# Side-chain swaps in a nanobody against a bacterial YigZ family protein

A histidine on a helix, able both to pack and to hydrogen-bond through its ring, marked the site on the target, a bacterial YigZ family protein. The binder was a 115-residue nanobody. All structures and binding changes described here were computed, not measured.

Target sequence: MTPITKPAEFQVTEQRSRFLAEARPAASLDEIKGVVAAKRKKLRKANHHVWACRFHDDQGRLVEQARDDGEVGRPGMALLELLRHEDLEGMLIVSRIFGGVKLGPGGVKRAFRAAAQGALGKLGARR

Starting nanobody: EVQLVESGGGLVQAGESLRLSCAASGSISKFLILGWYRQPPGKQREGVAAIFRDDTKLYAESVKGRFAISKANAKNTVYLQMNSLRPEDTAVYYCKVTYKLIDYWGQGTQVTVSS

Predicted starting complex, target first:
Amino acid sequence: MTPITKPAEFQVTEQRSRFLAEARPAASLDEIKGVVAAKRKKLRKANHHVWACRFHDDQGRLVEQARDDGEVGRPGMALLELLRHEDLEGMLIVSRIFGGVKLGPGGVKRAFRAAAQGALGKLGARR
Amino acid sequence: EVQLVESGGGLVQAGESLRLSCAASGSISKFLILGWYRQPPGKQREGVAAIFRDDTKLYAESVKGRFAISKANAKNTVYLQMNSLRPEDTAVYYCKVTYKLIDYWGQGTQVTVSS
């Protein structure tokens, strides 16, 4: 399992909505709760803060969670699937600022996933 | 380890097209991200286009509608089709792949667009 060791951010604009993604370390649900609260405070215009996590707790147990925060299309699971498929440890969070054009559930899911993938792309260590 | 070799650069006039290729030393199906970056003269390297394992594509706003990224897994190659080229597209273009959160870069290929 590859740990996310530093934060990285990426933004996607789709149909005038802004999707603000962050990939970051996470080792407890309390830490994640704090990150989500900070995003709500900093990004007051964002309607949804979608997130997923995958990490081992202090007893060595795998913890996986996904949250849609009221968004359609189950984008939280899409983020968790990304962490699983890439065998990553940490969290992904994507905040959406609605831009006036509705995306269908599939379009919403794809936009959240694309933004999170962009954030993961910012994490690469130089070889 | 991953080795990347870019090709297809050159000198063209504004409005013309070029197709860049990036050949990888191994299977590209395993990479989280494959992408193209560019460094214009005297400026910092910037992202141009990316294609993900699931075929999701991202483009810089300045190239949307003009550039298209694609990949051929059977040939271990990533492509960048660049249409309607402009002088501001002049740059060294780099291929990058990301595997297990490590970036591997090609050596770059020069694209020069004259007025």

Numbering runs sequentially along each chain, without an antibody scheme. In the starting model, CDR2 faced that histidine, His85, its neighbour Glu86, and a second target helix bearing Arg113 and Gln117. CDR1 touched both helices, and CDR3 ran alongside the target's C-terminal tail.

## Phe52Gln

Phe52Gln was tried, and predicted binding dropped sharply. In CDR2, Phe52 had rested against target Gln117, whereas the variant could not be placed reliably. A flexible amide probably made a poor substitute for a flat ring against the helix. The swap was discarded.

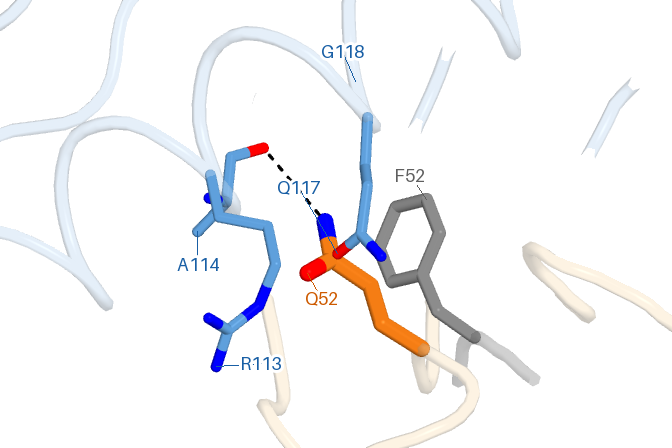
Phe52Gln, with the old side chain in gray, the new one in orange, and target Arg113, Ala114, Gln117 and Gly118 in blue. In every panel, a dashed line is a polar contact in that particular model; only those that persist from model to model count as bonds in the text.

## Thr56Ile

For Thr56Ile, modelled binding held about level. Thr56 in CDR2 had touched target Ala114, and isoleucine also reached Arg110. Elsewhere, binder Leu32 gained packing on target Gln117 and Leu58 on target Val12, but binder Asp54 lost its hydrogen bond, Ile33 left target Gly121, and Arg53 approached the target's like-charged Arg113. These changes may have cancelled out, and threonine was retained.

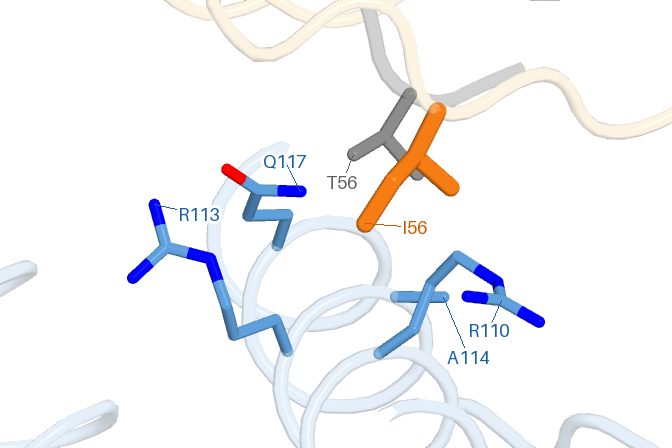
Thr56Ile beside target Arg110, Arg113, Ala114 and Gln117.

## Asp103Glu

Asp103Glu gave a much looser predicted binder than the best design so far. Asp103 in CDR3 had lain against target Gly124 and formed a backbone-to-backbone hydrogen bond with Ala125. No dependable complex emerged with glutamate, which was not kept. Since the charge was unchanged, the extra length may have disturbed this close approach.

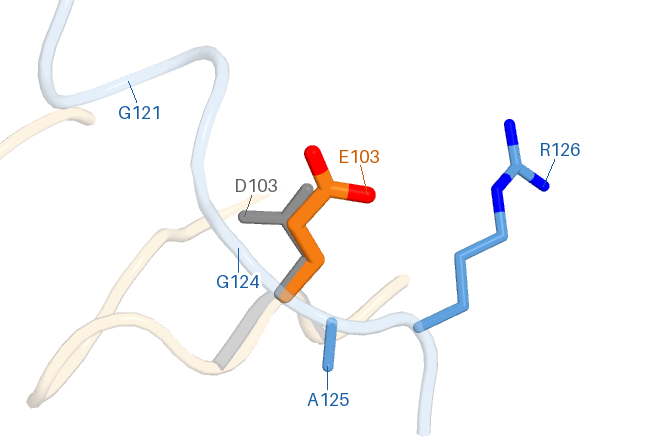
Asp103Glu near target Gly121, Gly124, Ala125 and Arg126.

## Lys96Gln

The computed verdict on Lys96Gln was strongly detrimental. Lys96, at the base of CDR3, had donated a hydrogen bond to the backbone of target Gly121. Glutamine can also donate, but perhaps lacked the necessary reach or charge. Its contacts were uncertain, and lysine stayed.

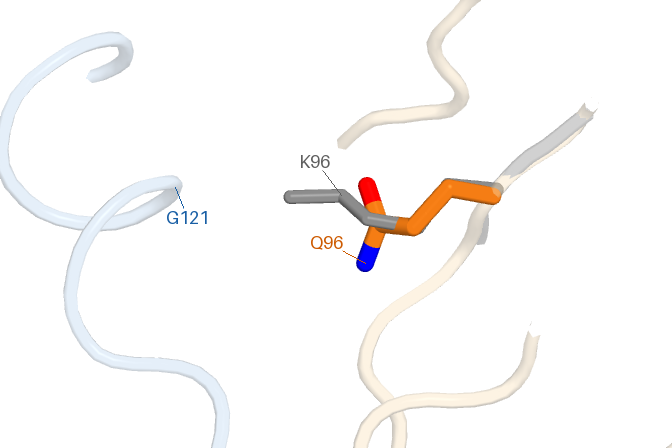
Lys96Gln, laid onto the earlier design's pose, with target Gly121.

## Thr56Val

Swapping in Thr56Val left a weaker predicted binder, which was set aside. Valine preserved the shape that had met target Ala114 but replaced the hydroxyl with a methyl, and the model settled on no clear arrangement. The contacts did not explain why valine fared worse than isoleucine.

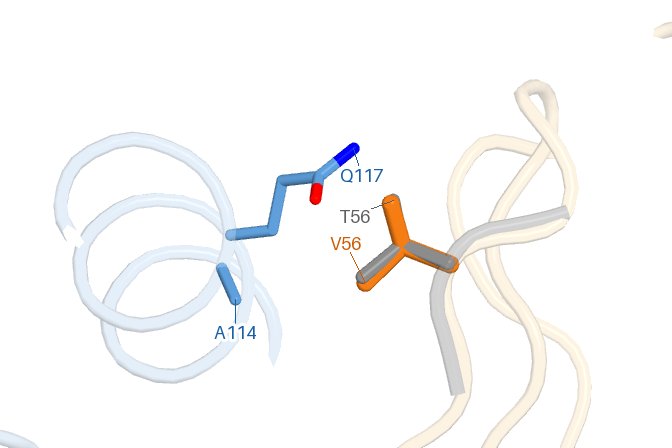
Thr56Val with target Ala114 and Gln117.

## Leu101Ala

When Leu101Ala was introduced, the modelled complex was weaker. Leu101 in CDR3 had nestled among target Thr2, Ile4, Leu88 and Leu123 while its backbone paired with Ala125. Alanine's methyl was probably too small to cover this largely hydrophobic patch. The variant's placement was unreliable, and leucine remained.

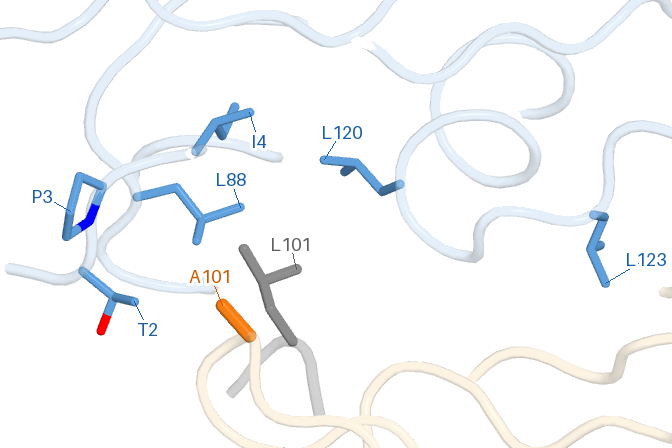
Leu101Ala among target Thr2, Pro3, Ile4, Leu88, Leu120 and Leu123.

## Asp54Asn

Asp54Asn was tried, and binding fell steeply in the model. Asp54 in CDR2 had formed a salt bridge with target Arg113 and a hydrogen bond with Gln117. Asparagine is similar in size but neutral, which suggested that the charge mattered. The design lacked a well-defined interface and was dropped.

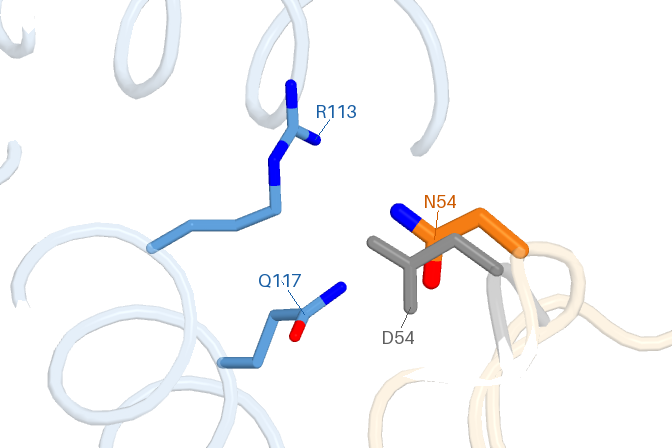
Asp54Asn beside target Arg113 and Gln117.

## Arg53Phe

With Arg53Phe, predicted binding worsened greatly. Arg53 in CDR2 had packed against and hydrogen-bonded to target His85, besides forming a salt bridge with Glu86. Phenylalanine could offer packing but neither polar interaction, a likely reason for the loss. It yielded no convincing pose and was rejected.

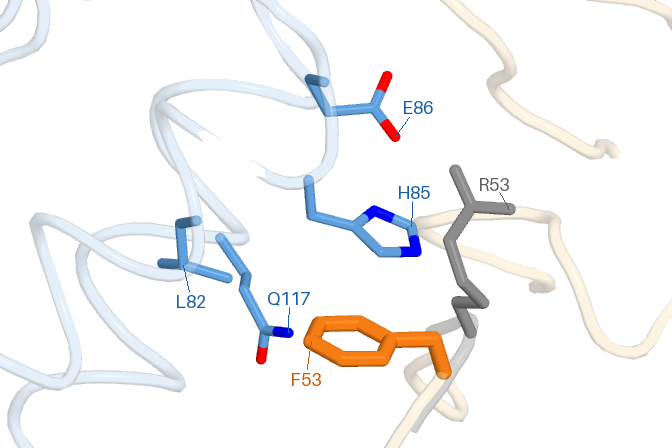
Arg53Phe near target Leu82, His85, Glu86 and Gln117.

## Thr56Leu

Thr56Leu produced a binder expected to be far looser than the best design so far. Threonine's contact with target Ala114 gave way to an unresolved interface, and the swap was dropped. Leucine matches isoleucine in size but branches farther from the backbone, so shape seemed more important than volume.

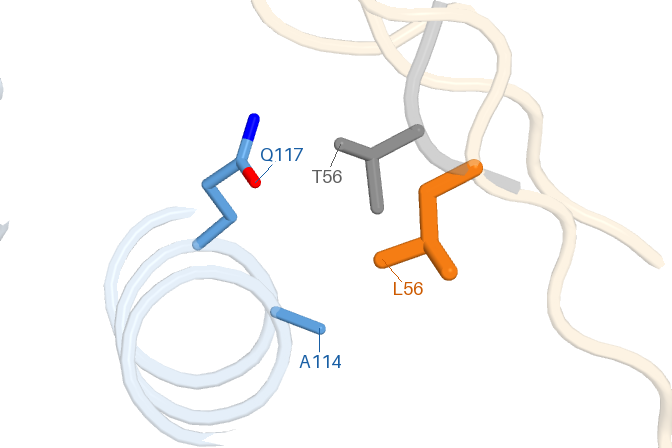
Thr56Leu beside target Ala114 and Gln117.

## Asp103Phe

The model judged Asp103Phe highly detrimental. A bulky ring replaced the short acid next to target Gly124 and Ala125, leaving the binder's position in doubt. Together with the glutamate result, this suggested little tolerance for larger side chains where the backbones met. Aspartate was kept.

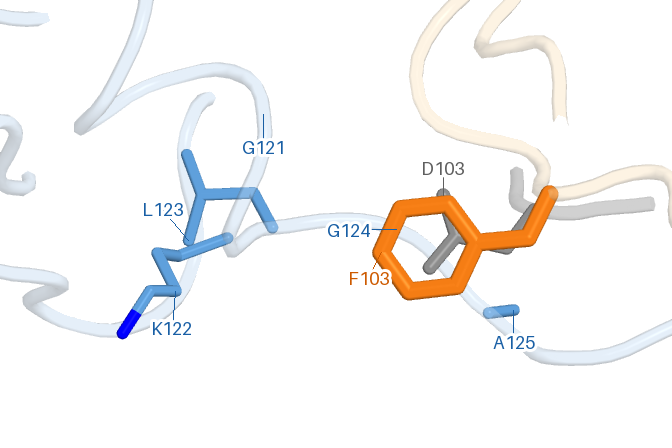
Asp103Phe alongside target residues Gly121 to Ala125.

## Arg53Asn

Swapping in Arg53Asn made the nanobody a much weaker predicted binder. Asparagine can hydrogen-bond, but it was probably unable to replace the long, charged side chain that had engaged target His85 and Glu86. No contacts could be assigned with confidence, and arginine stayed.

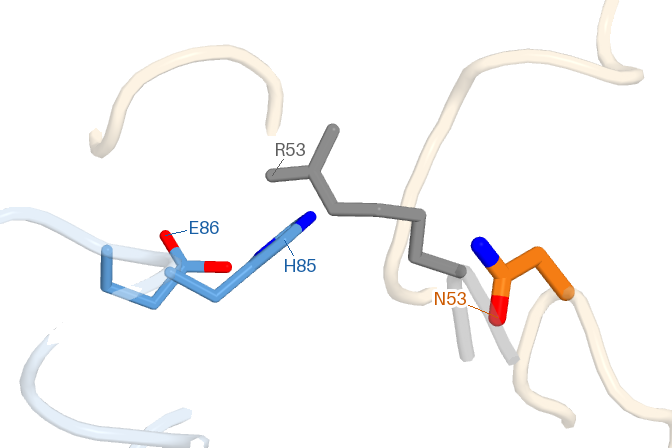
Arg53Asn with target His85 and Glu86.

## Phe52Leu

When Phe52Leu was introduced, the computed complex was far weaker, and its geometry was uncertain. Hydrophobic leucine, like polar glutamine, failed to stand in for the ring against target Gln117. This pointed to a need for the broad aromatic face, which was retained.

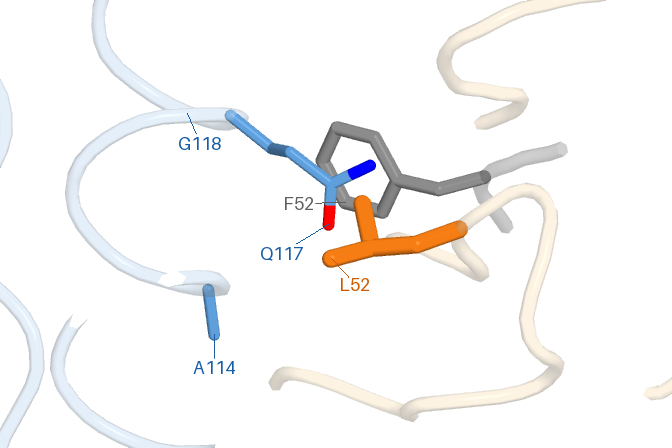
Phe52Leu near target Ala114, Gln117 and Gly118.

## Leu32Arg

Leu32Arg was tried, and predicted binding declined markedly. Leu32 in CDR1 had sat against target Glu86 and Leu120. Although arginine might have paired with the glutamate, no trustworthy arrangement appeared. The space between the helices seemed to suit a compact nonpolar group, and leucine was left in place.

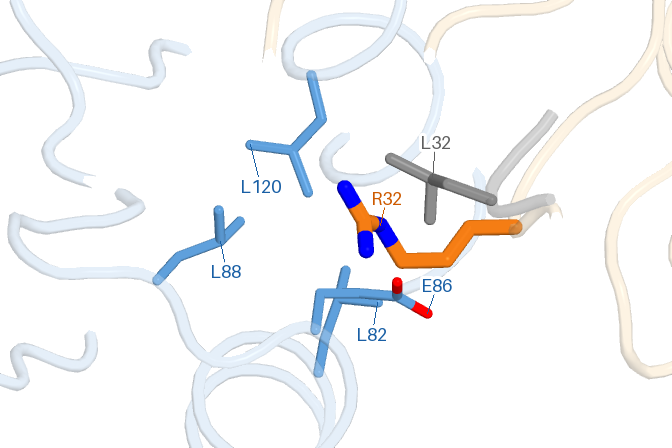
Leu32Arg, laid onto the earlier design's pose, with target Leu82, Glu86, Leu88 and Leu120.

## Thr56Met

For Thr56Met, modelled binding worsened severely. No clear interface replaced the one in which threonine touched target Ala114, and the swap was discarded. Methionine and leucine both lack the beta branch of threonine, valine and isoleucine, which may explain their larger losses.

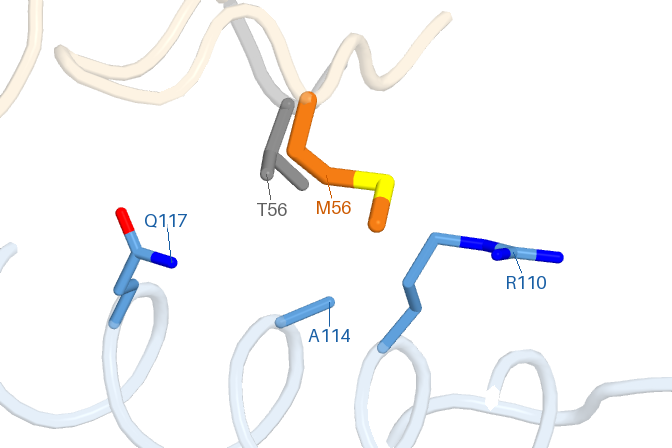
Thr56Met beside target Arg110, Ala114 and Gln117.

## Arg53His

Arg53His resulted in a far looser predicted binder than the best design so far, still the starting nanobody. The variant had no dependable placement and was not adopted. Histidine is shorter than arginine and mostly neutral, so, like phenylalanine and asparagine, it probably could not engage target His85 and Glu86 together.

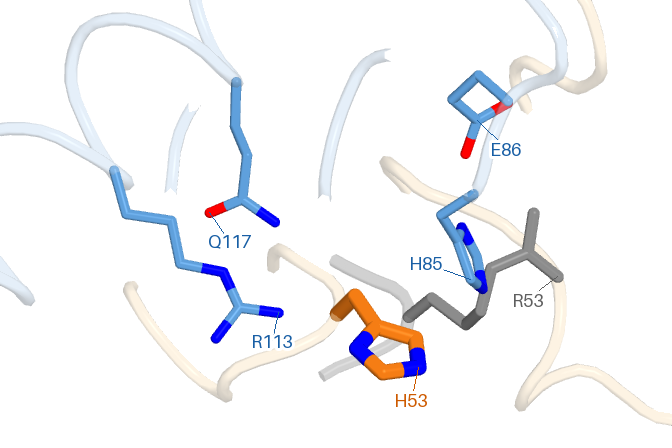
Arg53His near target His85, Glu86, Arg113 and Gln117.

## Tyr99Arg

The computed verdict on Tyr99Arg was strongly beneficial. Tyr99 in CDR3 had made no consistent contact, whereas arginine formed a salt bridge with target Glu86. Binder Lys100 also packed against Glu86 and gained a backbone hydrogen bond to it, and binder Leu32 reached target Gln117.

Binder Arg53 gave up its own bridge to Glu86, and Asp54 lost its hydrogen bond to target Gln117. Anchoring CDR3 at the end of the helix apparently outweighed those losses, and the swap was carried forward.

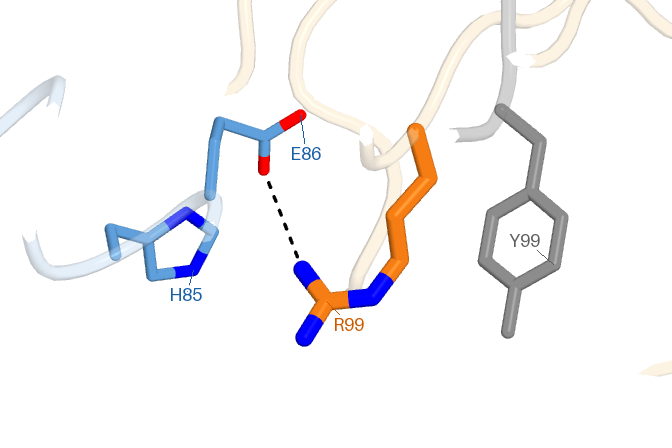
Tyr99Arg with target His85 and Glu86.

## Thr98Arg

Swapping Thr98Arg into the Tyr99Arg design left a much stronger predicted binder. Thr98 in CDR3 had lacked a regular partner, but arginine hydrogen-bonded to the backbone of target Leu120, Gly121 and Leu123. Carbonyls at a helix's C-terminal end are often free to accept hydrogen bonds, and the positive guanidinium plausibly capped them.

Binder Lys30 gained a backbone hydrogen bond to target His85, and Lys100 met target Asp87. Binder Leu101 left target Thr2 and Ile4 and paired its backbone with that of Arg126, which no longer lay near the binder's like-charged Arg45. This became the best design so far.

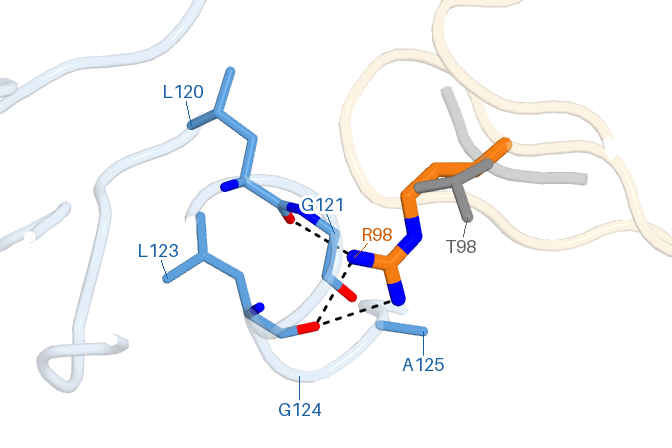
Thr98Arg beside target Leu120, Gly121, Leu123, Gly124 and Ala125.

## Leu32His

When Leu32His was added to Thr98Arg + Tyr99Arg, the modelled complex was far weaker. Leucine had touched target Glu86, Gln117 and Leu120, but histidine kept only Glu86. Binder Lys30 lost its bond to target His85, and Arg53 lost a salt bridge with target Glu81. New contacts from binder Thr56 and Leu101 did not compensate. As with arginine, a polar group seemed ill suited here, and the swap was rejected.

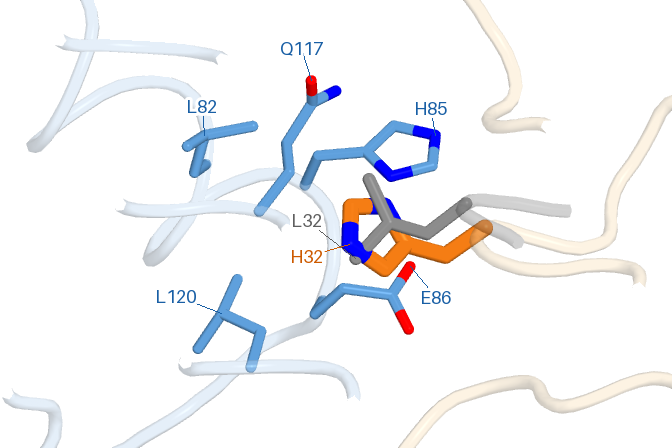
Leu32His among target Leu82, His85, Glu86, Gln117 and Leu120.

## Thr98Arg + Tyr99Arg

The best design overall was Thr98Arg + Tyr99Arg, with a confidently modelled interface and far better predicted binding than the start.

Final sequence: EVQLVESGGGLVQAGESLRLSCAASGSISKFLILGWYRQPPGKQREGVAAIFRDDTKLYAESVKGRFAISKANAKNTVYLQMNSLRPEDTAVYYCKVRRKLIDYWGQGTQVTVSS

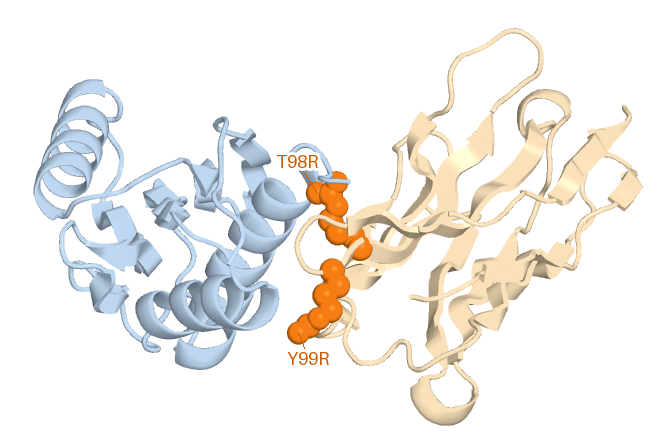
The whole final complex, with the target in pale blue, the binder in pale orange and the Thr98Arg + Tyr99Arg side chains as orange spheres.

## What the target favored

The predictions favored long, positive hydrogen-bond donors near the ends of the two target helices, and both gains came from CDR3 positions that had lacked steady contacts. Binder Arg98 engaged the target backbone around Gly121. Arg99, first paired with target Glu86, hydrogen-bonded to His85 in the final model, where binder Arg53 also held His85 and bridged to Glu81.

Around these, the model preferred nonpolar packing: Leu32 between the helices, aromatic Phe52 against target Gln117, and Leu101 against target Leu88 and Leu123. It also favored a negative Asp54 opposite target Arg113, a short Asp103 beside the tail and, at least in the starting design, Lys96.

The swaps to avoid were those that removed the charge at binder positions 53, 54 or 96, put a polar group at 32, removed the ring at 52, shrank 101 or enlarged 103. At 56, isoleucine alone among the replacements matched threonine in predicted binding.